How does a protein grip a surface that is greasy in one place, charged in another, and in between offers mostly bare backbone? That is the problem posed by this face of a C-type cytochrome from Hufsiella ginkgonis. A helix end shows polar amides and a cysteine, a flexible loop carries small residues and leucines, and nearby sit lysines, acids and a proline. Greasy parts want to be covered, charges want partners, and backbone wants hydrogen bonds.

The binder is an antibody Fv. Whenever binding is discussed here, the effect is one a computer predicts, on structures that are themselves modelled; nothing has been measured, and whether any design really binds is unknown.

Target sequence: MTAVYSSCQDSSQLNYAWYYANGKQLYEQHCQNCHNADGSGLGALIPPLTDTVFMKERSGSLPCLVRDGVKGKMIVGGKPFDGEMPGNNKLADIDIAAVLTYVTNSFGNKQGIYETKRVGACVGVR
Starting binder, heavy then light chain: VH: QVQLQHSGGGLEQPGGSLRISCAASGFTFSIYAMSWVRQAPGKGLQWVSTISGSGRTIHYADSVRGRFTVSRDTSKNMVYLQMNSLRVEDTALYYCVKQSVQGDFWGQGTLVTVSS VL: DIQMTQSPATLSVSPGETVTLSCRASQSVKGSVAWYRHKAGQAPMILVSGGSRRASGAPARFSGSGYGTEFTLTITSLQSEDFAVYYCLQDDDFPFTFGQGTKVEVK

Here is the predicted structure of the unmutated complex.
């Protein structure tokens, strides 16, 4: 009888783990001070990242929000928010992909790897 | 490191006007909403107003709407509360407040007294 | 407007006791409740935000719980500086509203 050996991890699982771990570090450095460790934000003052509908519907524009920041009013979870979110224009596209992988998989969403090509394709709204 | 330094309090007559100020330091002023909270003698805390980081969105308690105006000057890191048509019931210790997910920070307060 | 109702209005206790203060919202505020201790002559000090997150710098003896409409603050092993007035605040929706306060006083 031939023994069955477990193979190495799937390369997509290793890619995901790399994006997620680096994304968590970037989130802690650039986002957590306002959005909190659990993504809950702050009441009516800072929007939550836990609104899964918003995060899914706006998935394509998330890189623009991270890179360029937010200066306009937006509706999250049915509530208006009109604070300024600073941009992160010194983050490389791969870093934005990593932080978005973390954000879109940690707070009630599970969207998988946020592909770096999606970051480069984003047309920003300032 | 966060500091909120009050100025501008004092005594006024009913119907008069007064501006109180709050100087902020130790944080990125322009991205945080700022609130005014007051406490009348012998009473509890009452929220007065909140101004968004951008200054574009402002909310007031019903008791002060139309009489008080909150504003901010990002170049000077200042929050202002212009109080017009003052009433005796506006007598209170006024606090400016920075709210954050780590907790909020309160200034020491400035006393506004409205009496004849 | 969302009404925040605190109970009890006054609590007479001895140092070292464990106490629980209550705050009820007139409609769901989700987790958006903060708790403050206000000692005479000082600015209010935040103890808890988001219903249950102990604020930076708040002593470990303070813990918050609740979601929706019912919230509690628990103070274990009451210290001399804890004889003060306690307020809850909802910041889920404007206008932001405080409870009327609970006075904790020495027996």
């Amino acid at each position: 009888m031939t023994a069955v050996y477990s193979s190495c991890q799937d390369s997509s699982q290793l890619n995901y783990a790399w994006y997620y771990a680096n994304g968590k570090q970037l989130y802690e450095q650039h986002c957590q001070n306002c959005h909190n460790a659990d993504g809950s934000g702050l009441g009516a003052l800072i929007p939550p990242l836990t609104d899964t509908v918003f995060m899914k519907e706006r998935s394509g524009s998330l890189p623009c929000l991270v890179r360029d920041g937010v200066k306009g009013k937006m509706i999250v979870g049915g509530k208006p928010f009109d604070g300024e979110m600073p941009g992160n224009n010194k983050l490389a596209d791969i870093d934005i992909a990593a932080v978005l992988t973390y954000v879109t998989n940690s707070f009630g969403n599970k969207q998988g790897i946020y592909e770096t090509k999606r970051v480069g394709a984003c047309v920003g709204v300032r | 490191q966060v500091q909120l330094q009050h100025s501008g309090g004092g005594l006024e007559q009913p119907g008069g006007s007064l501006r109180i100020s709050c100087a902020a330091s130790g944080f990125t002023f322009s991205i945080y909403a700022m609130s005014w909270v007051r406490q009348a003698p012998g009473k509890g805390l009452q929220w007065v107003s909140t101004i968004s980081g951008s200054g574009r969105t402002i909310h007031y308690a019903d008791s002060v709407r139309g009489r008080f105006t909150v504003s901010r000057d990002t170049s000077k890191n200042m929050v202002y509360l212009q109080m017009n048509s003052l009433r005796v019931e506006d007598t209170a210790l006024y606090y400016c407040v920075k709210q954050s997910v780590q907790g909020d920070f309160w200034g020491q307060g400035t006393l506004v007294t409205v009496s004849s | 407007d969302i009404q925040m109702t605190q109970s009890p209005a006054t609590l007479s206790v001895s140092p070292g006791e464990t106490v629980t203060l209550s705050c009820r919202a007139s409609q769901s505020v989700k987790g958006s409740v903060a708790w403050y201790r206000h000692k005479a002559g000082q600015a209010p000090m935040i103890l808890v935000s988001g219903g249950s997150r102990r604020a930076s710098g708040a002593p470990a003896r303070f813990s918050g719980s609740g979601y929706g409409t019912e919230f509690t603050l628990t103070i274990t092993s009451l210290q001399s500086e804890d004889f003060a007035v306690y307020y809850c605040l909802q910041d889920d929706d404007f206008p932001f509203t405080f409870g009327q306060g609970t006075k904790v006083e020495v027996k």

Residues are counted sequentially along each chain. H: and L: mark the binder's heavy and light chains; residues without a prefix belong to the target. The reference is the best design so far, and at first it is the starting binder.

What happens if a ring in the third light-chain loop becomes a small amide, L:p.Phe96Asn? In the reference, L:Phe96 packs against Ala44 and Leu45. Predicted affinity falls steeply, and the reference stays. The model finds no placement it can trust, so there are no new contacts to read. Probably a small polar side chain cannot replace the greasy cover of the ring.

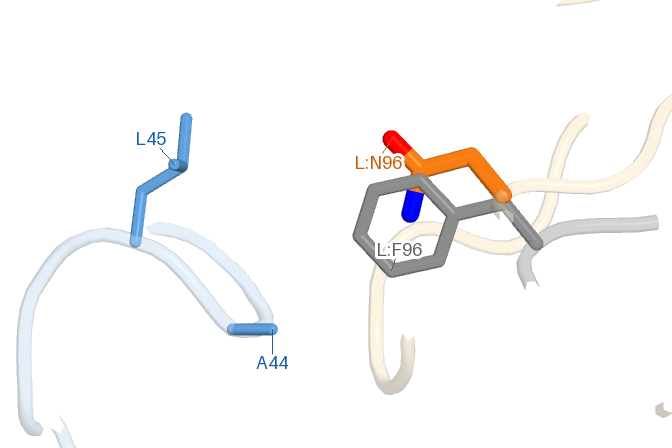
L:p.Phe96Asn, with the old side chain in gray, the new one in orange and the target's Ala44 and Leu45 in blue. Throughout, dashed lines are the polar contacts of just the one model drawn; only those that persist from model to model count as bonds in the text.

Would a larger side chain serve the third heavy-chain loop, as in H:p.Val101Phe? H:Val101 lies against Cys34 and Asn36. The mutation comes out far behind in the prediction, and the reference is kept. Again the modelled pose is too uncertain to interpret. One plausible reading is size: phenylalanine may need more room than valine has here.

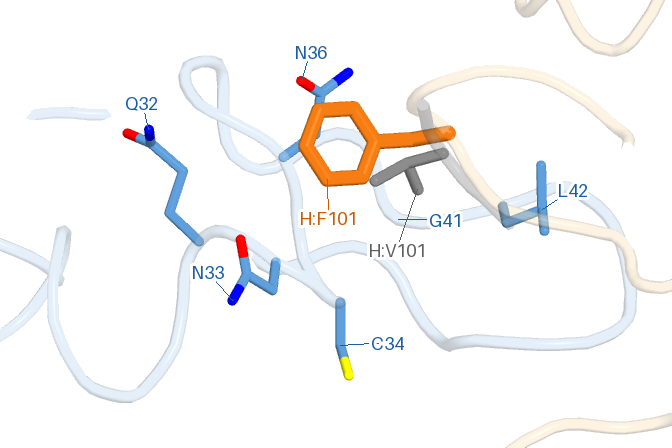
H:p.Val101Phe beside the target's Cys34, Asn36 and Leu42.

What do two mutations do together in the third light-chain loop, L:p.Asp91Asn and L:p.Phe94Val? L:Asp91 shares a backbone-to-backbone hydrogen bond with Ala44, and L:Phe94 packs on that same alanine. The modelled interface deteriorates badly, so neither is adopted. No reliable pose emerges. Valine offers less surface than phenylalanine, which may matter, but the pair cannot be separated.

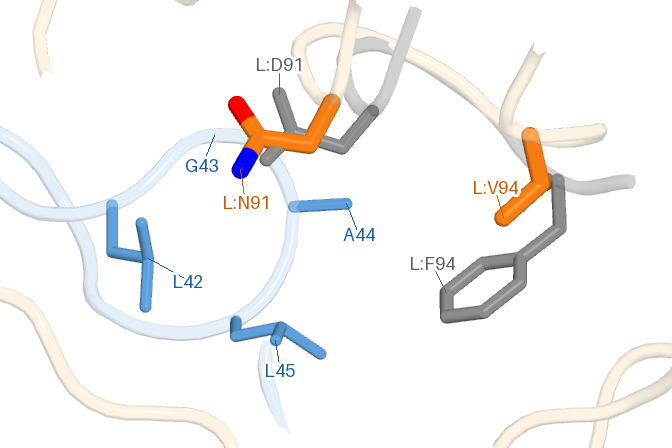
L:p.Asp91Asn and L:p.Phe94Val near the target's Ala44 and Leu45.

Now take one mutation on each chain: H:p.Ser54Leu in the second heavy-chain loop and L:p.Phe94Tyr in the light chain. What should we expect? H:Ser54 packs on Glu84, and L:Phe94 on Ala44. Predicted affinity rises, and both mutations enter the reference. H:Leu54 still packs on Glu84 and adds a hydrogen bond from its backbone; L:Tyr94 keeps its alanine. Nearby, H:Ser52 and the backbone of H:Gly53 now hydrogen-bond to Glu84, and H:His59 to Asp82. Leucine's larger surface may help, though the gain belongs to the pair.

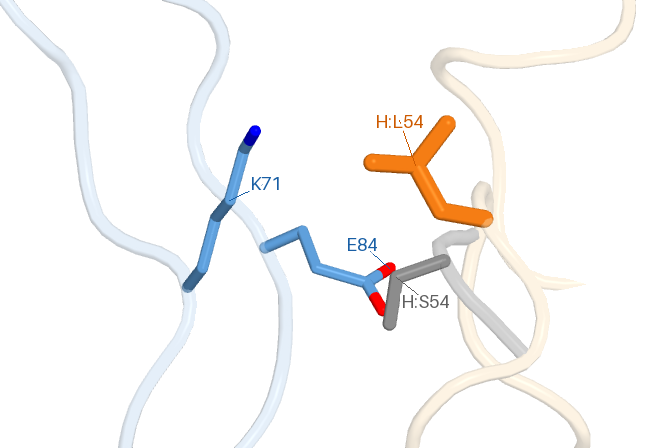
H:p.Ser54Leu by the target's Lys71 and Glu84, with the old binder laid onto the new pose.

H:Ser52 now holds a hydrogen bond to Glu84. Is it worth giving up for a large ring, H:p.Ser52Tyr? In the prediction the mutation comes out ahead, and it joins the reference. H:Tyr52 packs across Leu45, Gly83 and Glu84. H:Thr57 gains packing on Gly83 and two hydrogen bonds to Glu84, one from its backbone and one from its side chain, while bonds from H:Thr57 and H:His59 to Asp82 and from H:Gly53 to Glu84 disappear. The likely benefit is the broad surface the ring covers.

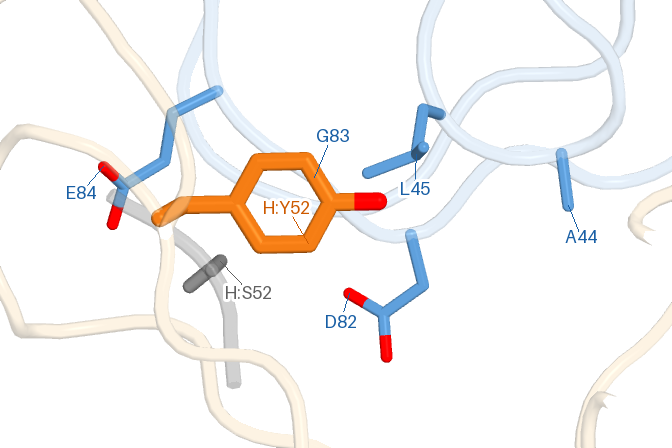
H:p.Ser52Tyr facing the target's Leu45, Gly83 and Glu84.

With Glu84 so close, could a positive charge do better at the same position, H:p.Tyr52Arg? The tyrosine packs on Leu45, Gly83 and Glu84. Predicted affinity is far lower, and the tyrosine stays. Yet H:Arg52 is not idle: its side chain hydrogen-bonds to the backbone of Ala44 and Leu45, and it packs on Leu45 and Glu84. Elsewhere, H:Thr57 loses its packing on Gly83 and H:His59 its bond to the backbone of Asp82. These contacts do not fully explain so large a drop; losing the ring's greasy face may contribute.

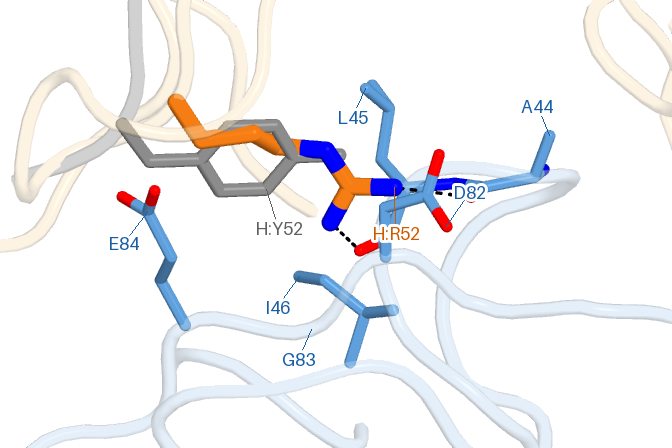
H:p.Tyr52Arg with the target's Ala44, Leu45, Gly83 and Glu84.

What if both chains change where they meet the leucine loop, through H:p.Gln99Phe and L:p.Phe96Tyr? H:Gln99 packs on Leu45, and L:Phe96 on Ala44 and Leu45. The modelled interface improves, and both mutations are carried forward. Oddly, the direct contacts look thinner: H:Phe99 only grazes Leu42 and Leu45, and L:Tyr96 makes light contact with Ala44 and Leu45. H:Tyr32 now packs on Cys34, while L:Lys30 sits near Lys79, a like charge. The contacts leave the gain largely unexplained, and it cannot be assigned to either mutation.

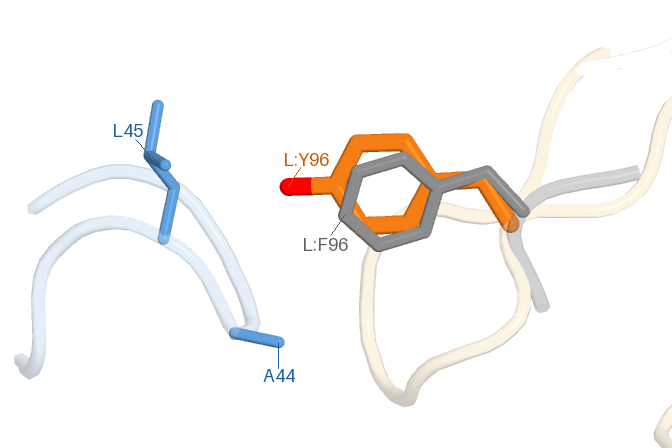
L:p.Phe96Tyr at the target's Ala44 and Leu45.

H:Arg56 sits near Lys71, positive beside positive. Does an uncharged ring, H:p.Arg56Trp, relieve the strain? The arginine also packs on that lysine, and its backbone hydrogen-bonds to Glu84. Predicted affinity barely moves, so the reference keeps its arginine. H:Trp56 retains both the packing and the backbone bond, but H:Thr57 loses its side-chain bond to Glu84. Perhaps relief from like charges and the lost bond roughly cancel.

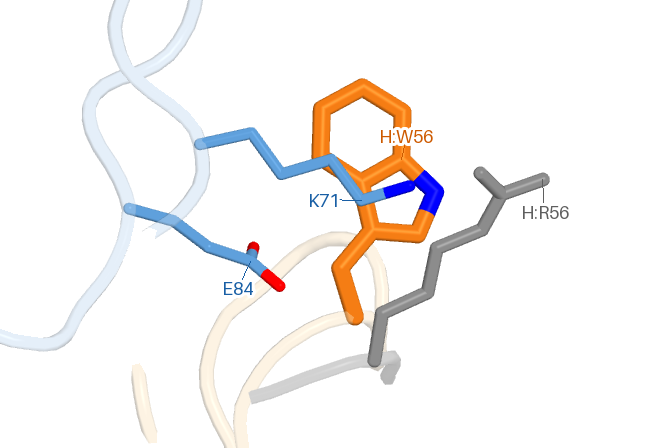
H:p.Arg56Trp beside the target's Lys71 and Glu84.

Does the tyrosine at heavy position 52 need its hydroxyl, and does the light chain need its lysine near Lys79? H:p.Tyr52Phe and L:p.Lys30Glu put both questions at once. H:Tyr52 packs on Leu45, Gly83 and Glu84; L:Lys30 faces the like charge of Lys79. The prediction is level, and neither mutation is kept. H:Phe52 packs on the same three residues, while L:Glu30 finds no lasting partner. H:Ala33 now packs on Leu45, and H:Leu54 on Lys71. The ring seems to matter more than its hydroxyl, although paired mutations can hide opposing effects.

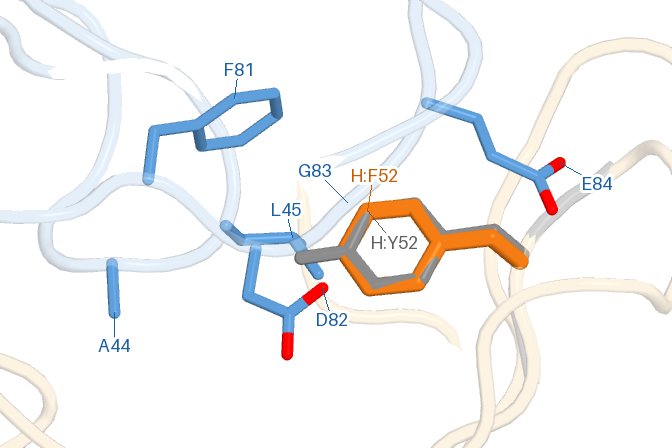
H:p.Tyr52Phe over the target's Leu45, Gly83 and Glu84.

How does the heavy chain take H:p.Gly55Asn together with H:p.Phe99Tyr? H:Gly55 touches Glu84 lightly, as H:Phe99 does Leu42 and Leu45. Predicted affinity drops a long way, and the reference stands. H:Tyr99 actually packs more fully on both leucines, but H:Asn55 has no stable contact. Around them, H:Ile31 leaves Pro86, H:Tyr32 leaves Cys34 and H:Tyr52 leaves Gly83, despite new hydrogen bonds from H:His59 to Asp82 and L:Arg53 to Ser40. Asparagine's added bulk may disturb the loop, but the trial does not isolate it.

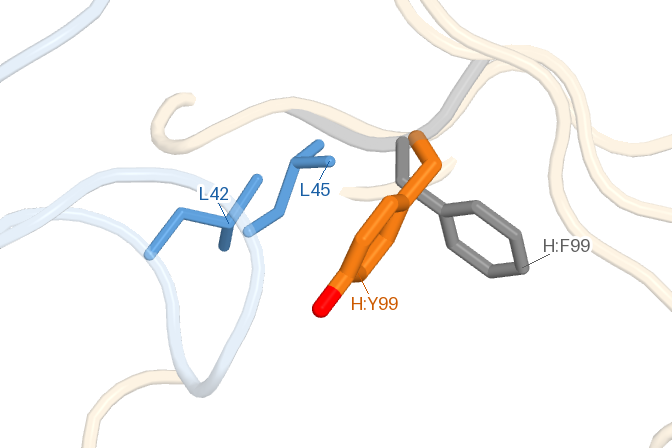
H:p.Phe99Tyr against the target's Leu42 and Leu45.

Can a compact, rigid residue fill heavy position 52, in H:p.Tyr52Pro, while the light chain takes L:p.Tyr94Phe? H:Tyr52 packs on Leu45, Gly83 and Glu84, and L:Tyr94 on Ala44. The pair lands far behind in the prediction and is not adopted. L:Phe94 still packs on Ala44, but H:Pro52 merely brushes Asp82. The backbone bonds of H:Leu54 and H:Arg56 to Glu84 vanish too. Proline's smaller surface is a reasonable suspect, with the usual caution about pairs.

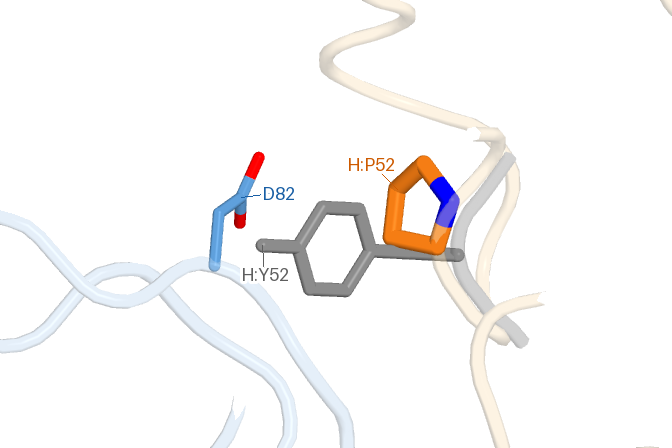
H:p.Tyr52Pro near the target's Asp82, with the old binder laid onto the new pose.

And proline one step along, H:p.Gly53Pro? The glycine contributes a backbone hydrogen bond to Glu84. Here predicted affinity is higher, and the proline becomes part of the reference. H:Pro53 gives up that bond and packs on Pro86. The neighbouring H:Gly55 now makes a backbone bond to Glu84, and H:Leu54 packs on Lys71, where H:Arg56 no longer does. The likely gain is greasy surface laid against greasy surface.

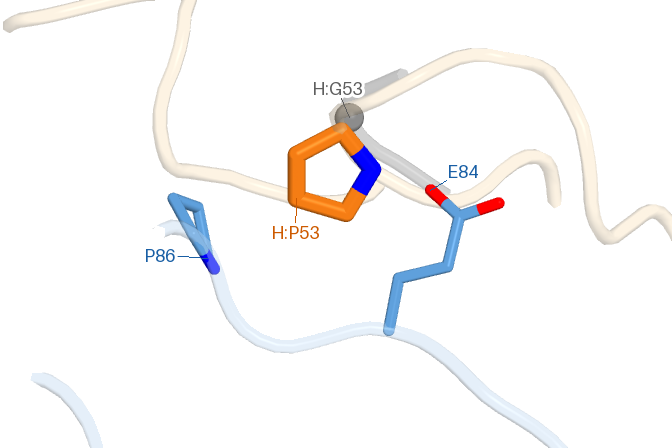
H:p.Gly53Pro at the target's Glu84 and Pro86.

Might a smaller, more polar ring suit heavy position 52, in H:p.Tyr52His, combined with L:p.Arg53Asn? The tyrosine spans Leu45, Gly83 and Glu84, and L:Arg53 lightly meets Asn36 and Ser40. The modelled interface deteriorates sharply, so the reference is unchanged. H:His52 packs on Gly83 and Glu84, and its side chain hydrogen-bonds to Glu84's backbone, but it no longer packs on Leu45. L:Asn53 holds nothing steadily, and H:Gln102 loses its bond to the backbone of Asn33. The smaller ring's lost cover over leucine may matter, but the drop is shared.

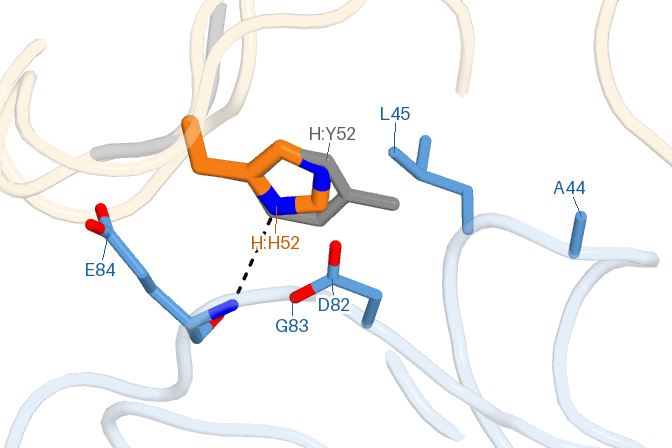
H:p.Tyr52His with the target's Leu45, Gly83 and Glu84.

Must heavy position 99 be aromatic, or will a flexible greasy chain do, as in H:p.Phe99Met? The phenylalanine touches Leu42 and Leu45 only lightly. Predicted affinity is essentially unchanged, and the phenylalanine remains. H:Met99 packs on Leu45, joined there by H:Ala33, but H:Tyr32 loses Cys34, H:Val101 loses Leu42, and H:Gln102 loses its bond to Asn33's backbone. Both side chains are greasy, which may be why they come out level.

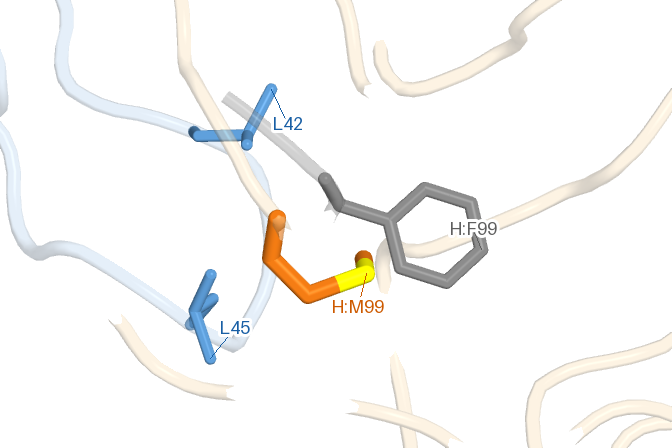
H:p.Phe99Met by the target's Leu42 and Leu45.

What follows from more grease on the heavy chain and less on the light, H:p.Ser100Leu with L:p.Tyr94Asn? H:Ser100 lightly touches Leu42, and L:Tyr94 packs on Ala44. Predicted affinity falls, plainly but not drastically, and neither mutation is kept. H:Leu100 gains only light contact with Asn33 and Leu42, and L:Asn94 only grazes Ala44. H:Val101 loses Cys34, and H:Gln102 loses its packing on Asn33 and its bond to that residue's backbone. Asparagine's poorer cover of the alanine may contribute, though the two mutations are not separated.

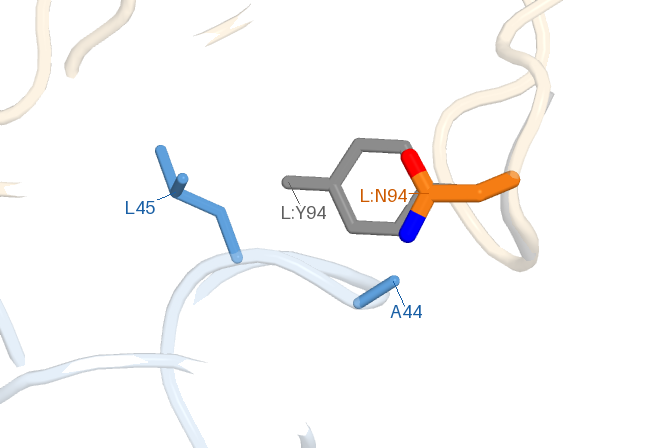
L:p.Tyr94Asn beside the target's Ala44 and Leu45.

Which design leads, then? It is the reference set by H:p.Gly53Pro, which also carries H:p.Ser52Tyr, H:p.Ser54Leu, H:p.Gln99Phe, L:p.Phe94Tyr and L:p.Phe96Tyr. Its predicted affinity is far higher than the starting binder's, and its modelled interface is confident.

Final binder, heavy then light chain: VH: QVQLQHSGGGLEQPGGSLRISCAASGFTFSIYAMSWVRQAPGKGLQWVSTIYPLGRTIHYADSVRGRFTVSRDTSKNMVYLQMNSLRVEDTALYYCVKFSVQGDFWGQGTLVTVSS VL: DIQMTQSPATLSVSPGETVTLSCRASQSVKGSVAWYRHKAGQAPMILVSGGSRRASGAPARFSGSGYGTEFTLTITSLQSEDFAVYYCLQDDDYPYTFGQGTKVEVK

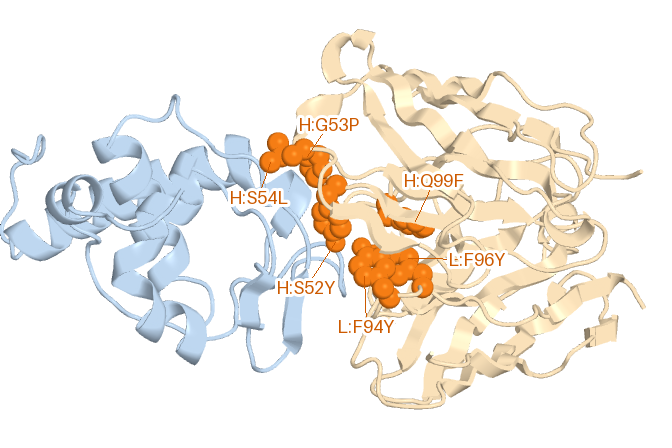
The whole final complex, with the target in pale blue, the binder in pale orange and the side chains that differ from the start as orange spheres.

What does this target want from a binder? The predictions favor a second heavy-chain loop that covers Leu45, Gly83, Glu84 and Pro86. Position H:52 wants a large, mostly greasy ring: tyrosine beats serine, and phenylalanine comes out level in a pair. Arginine fares far worse alone, as do histidine and proline in pairs. Proline suits H:53, against Pro86. Leucine at H:54 is favored, though it arrived with a partner. Glycine at H:55 is best left alone, a tentative lesson from a pair. At H:56, arginine and tryptophan are level.

In the third heavy-chain loop, H:99 accepts phenylalanine or methionine, while H:101 favors valine over phenylalanine. H:Gln102, never varied, offers its amide to Asn33.

On the light chain, L:96 calls for an aromatic side chain and rejects asparagine. An aromatic one also looks prudent at L:94, where valine and asparagine appear only in pairs that fall. L:Asp91 supplies a backbone bond to Ala44, and L:Asp92, untested, pairs its negative charge with Lys79.

What should be avoided? Small polar replacements where rings cover Ala44 and Leu45, extra bulk at H:101, and the belief that one new hydrogen bond repays lost greasy cover.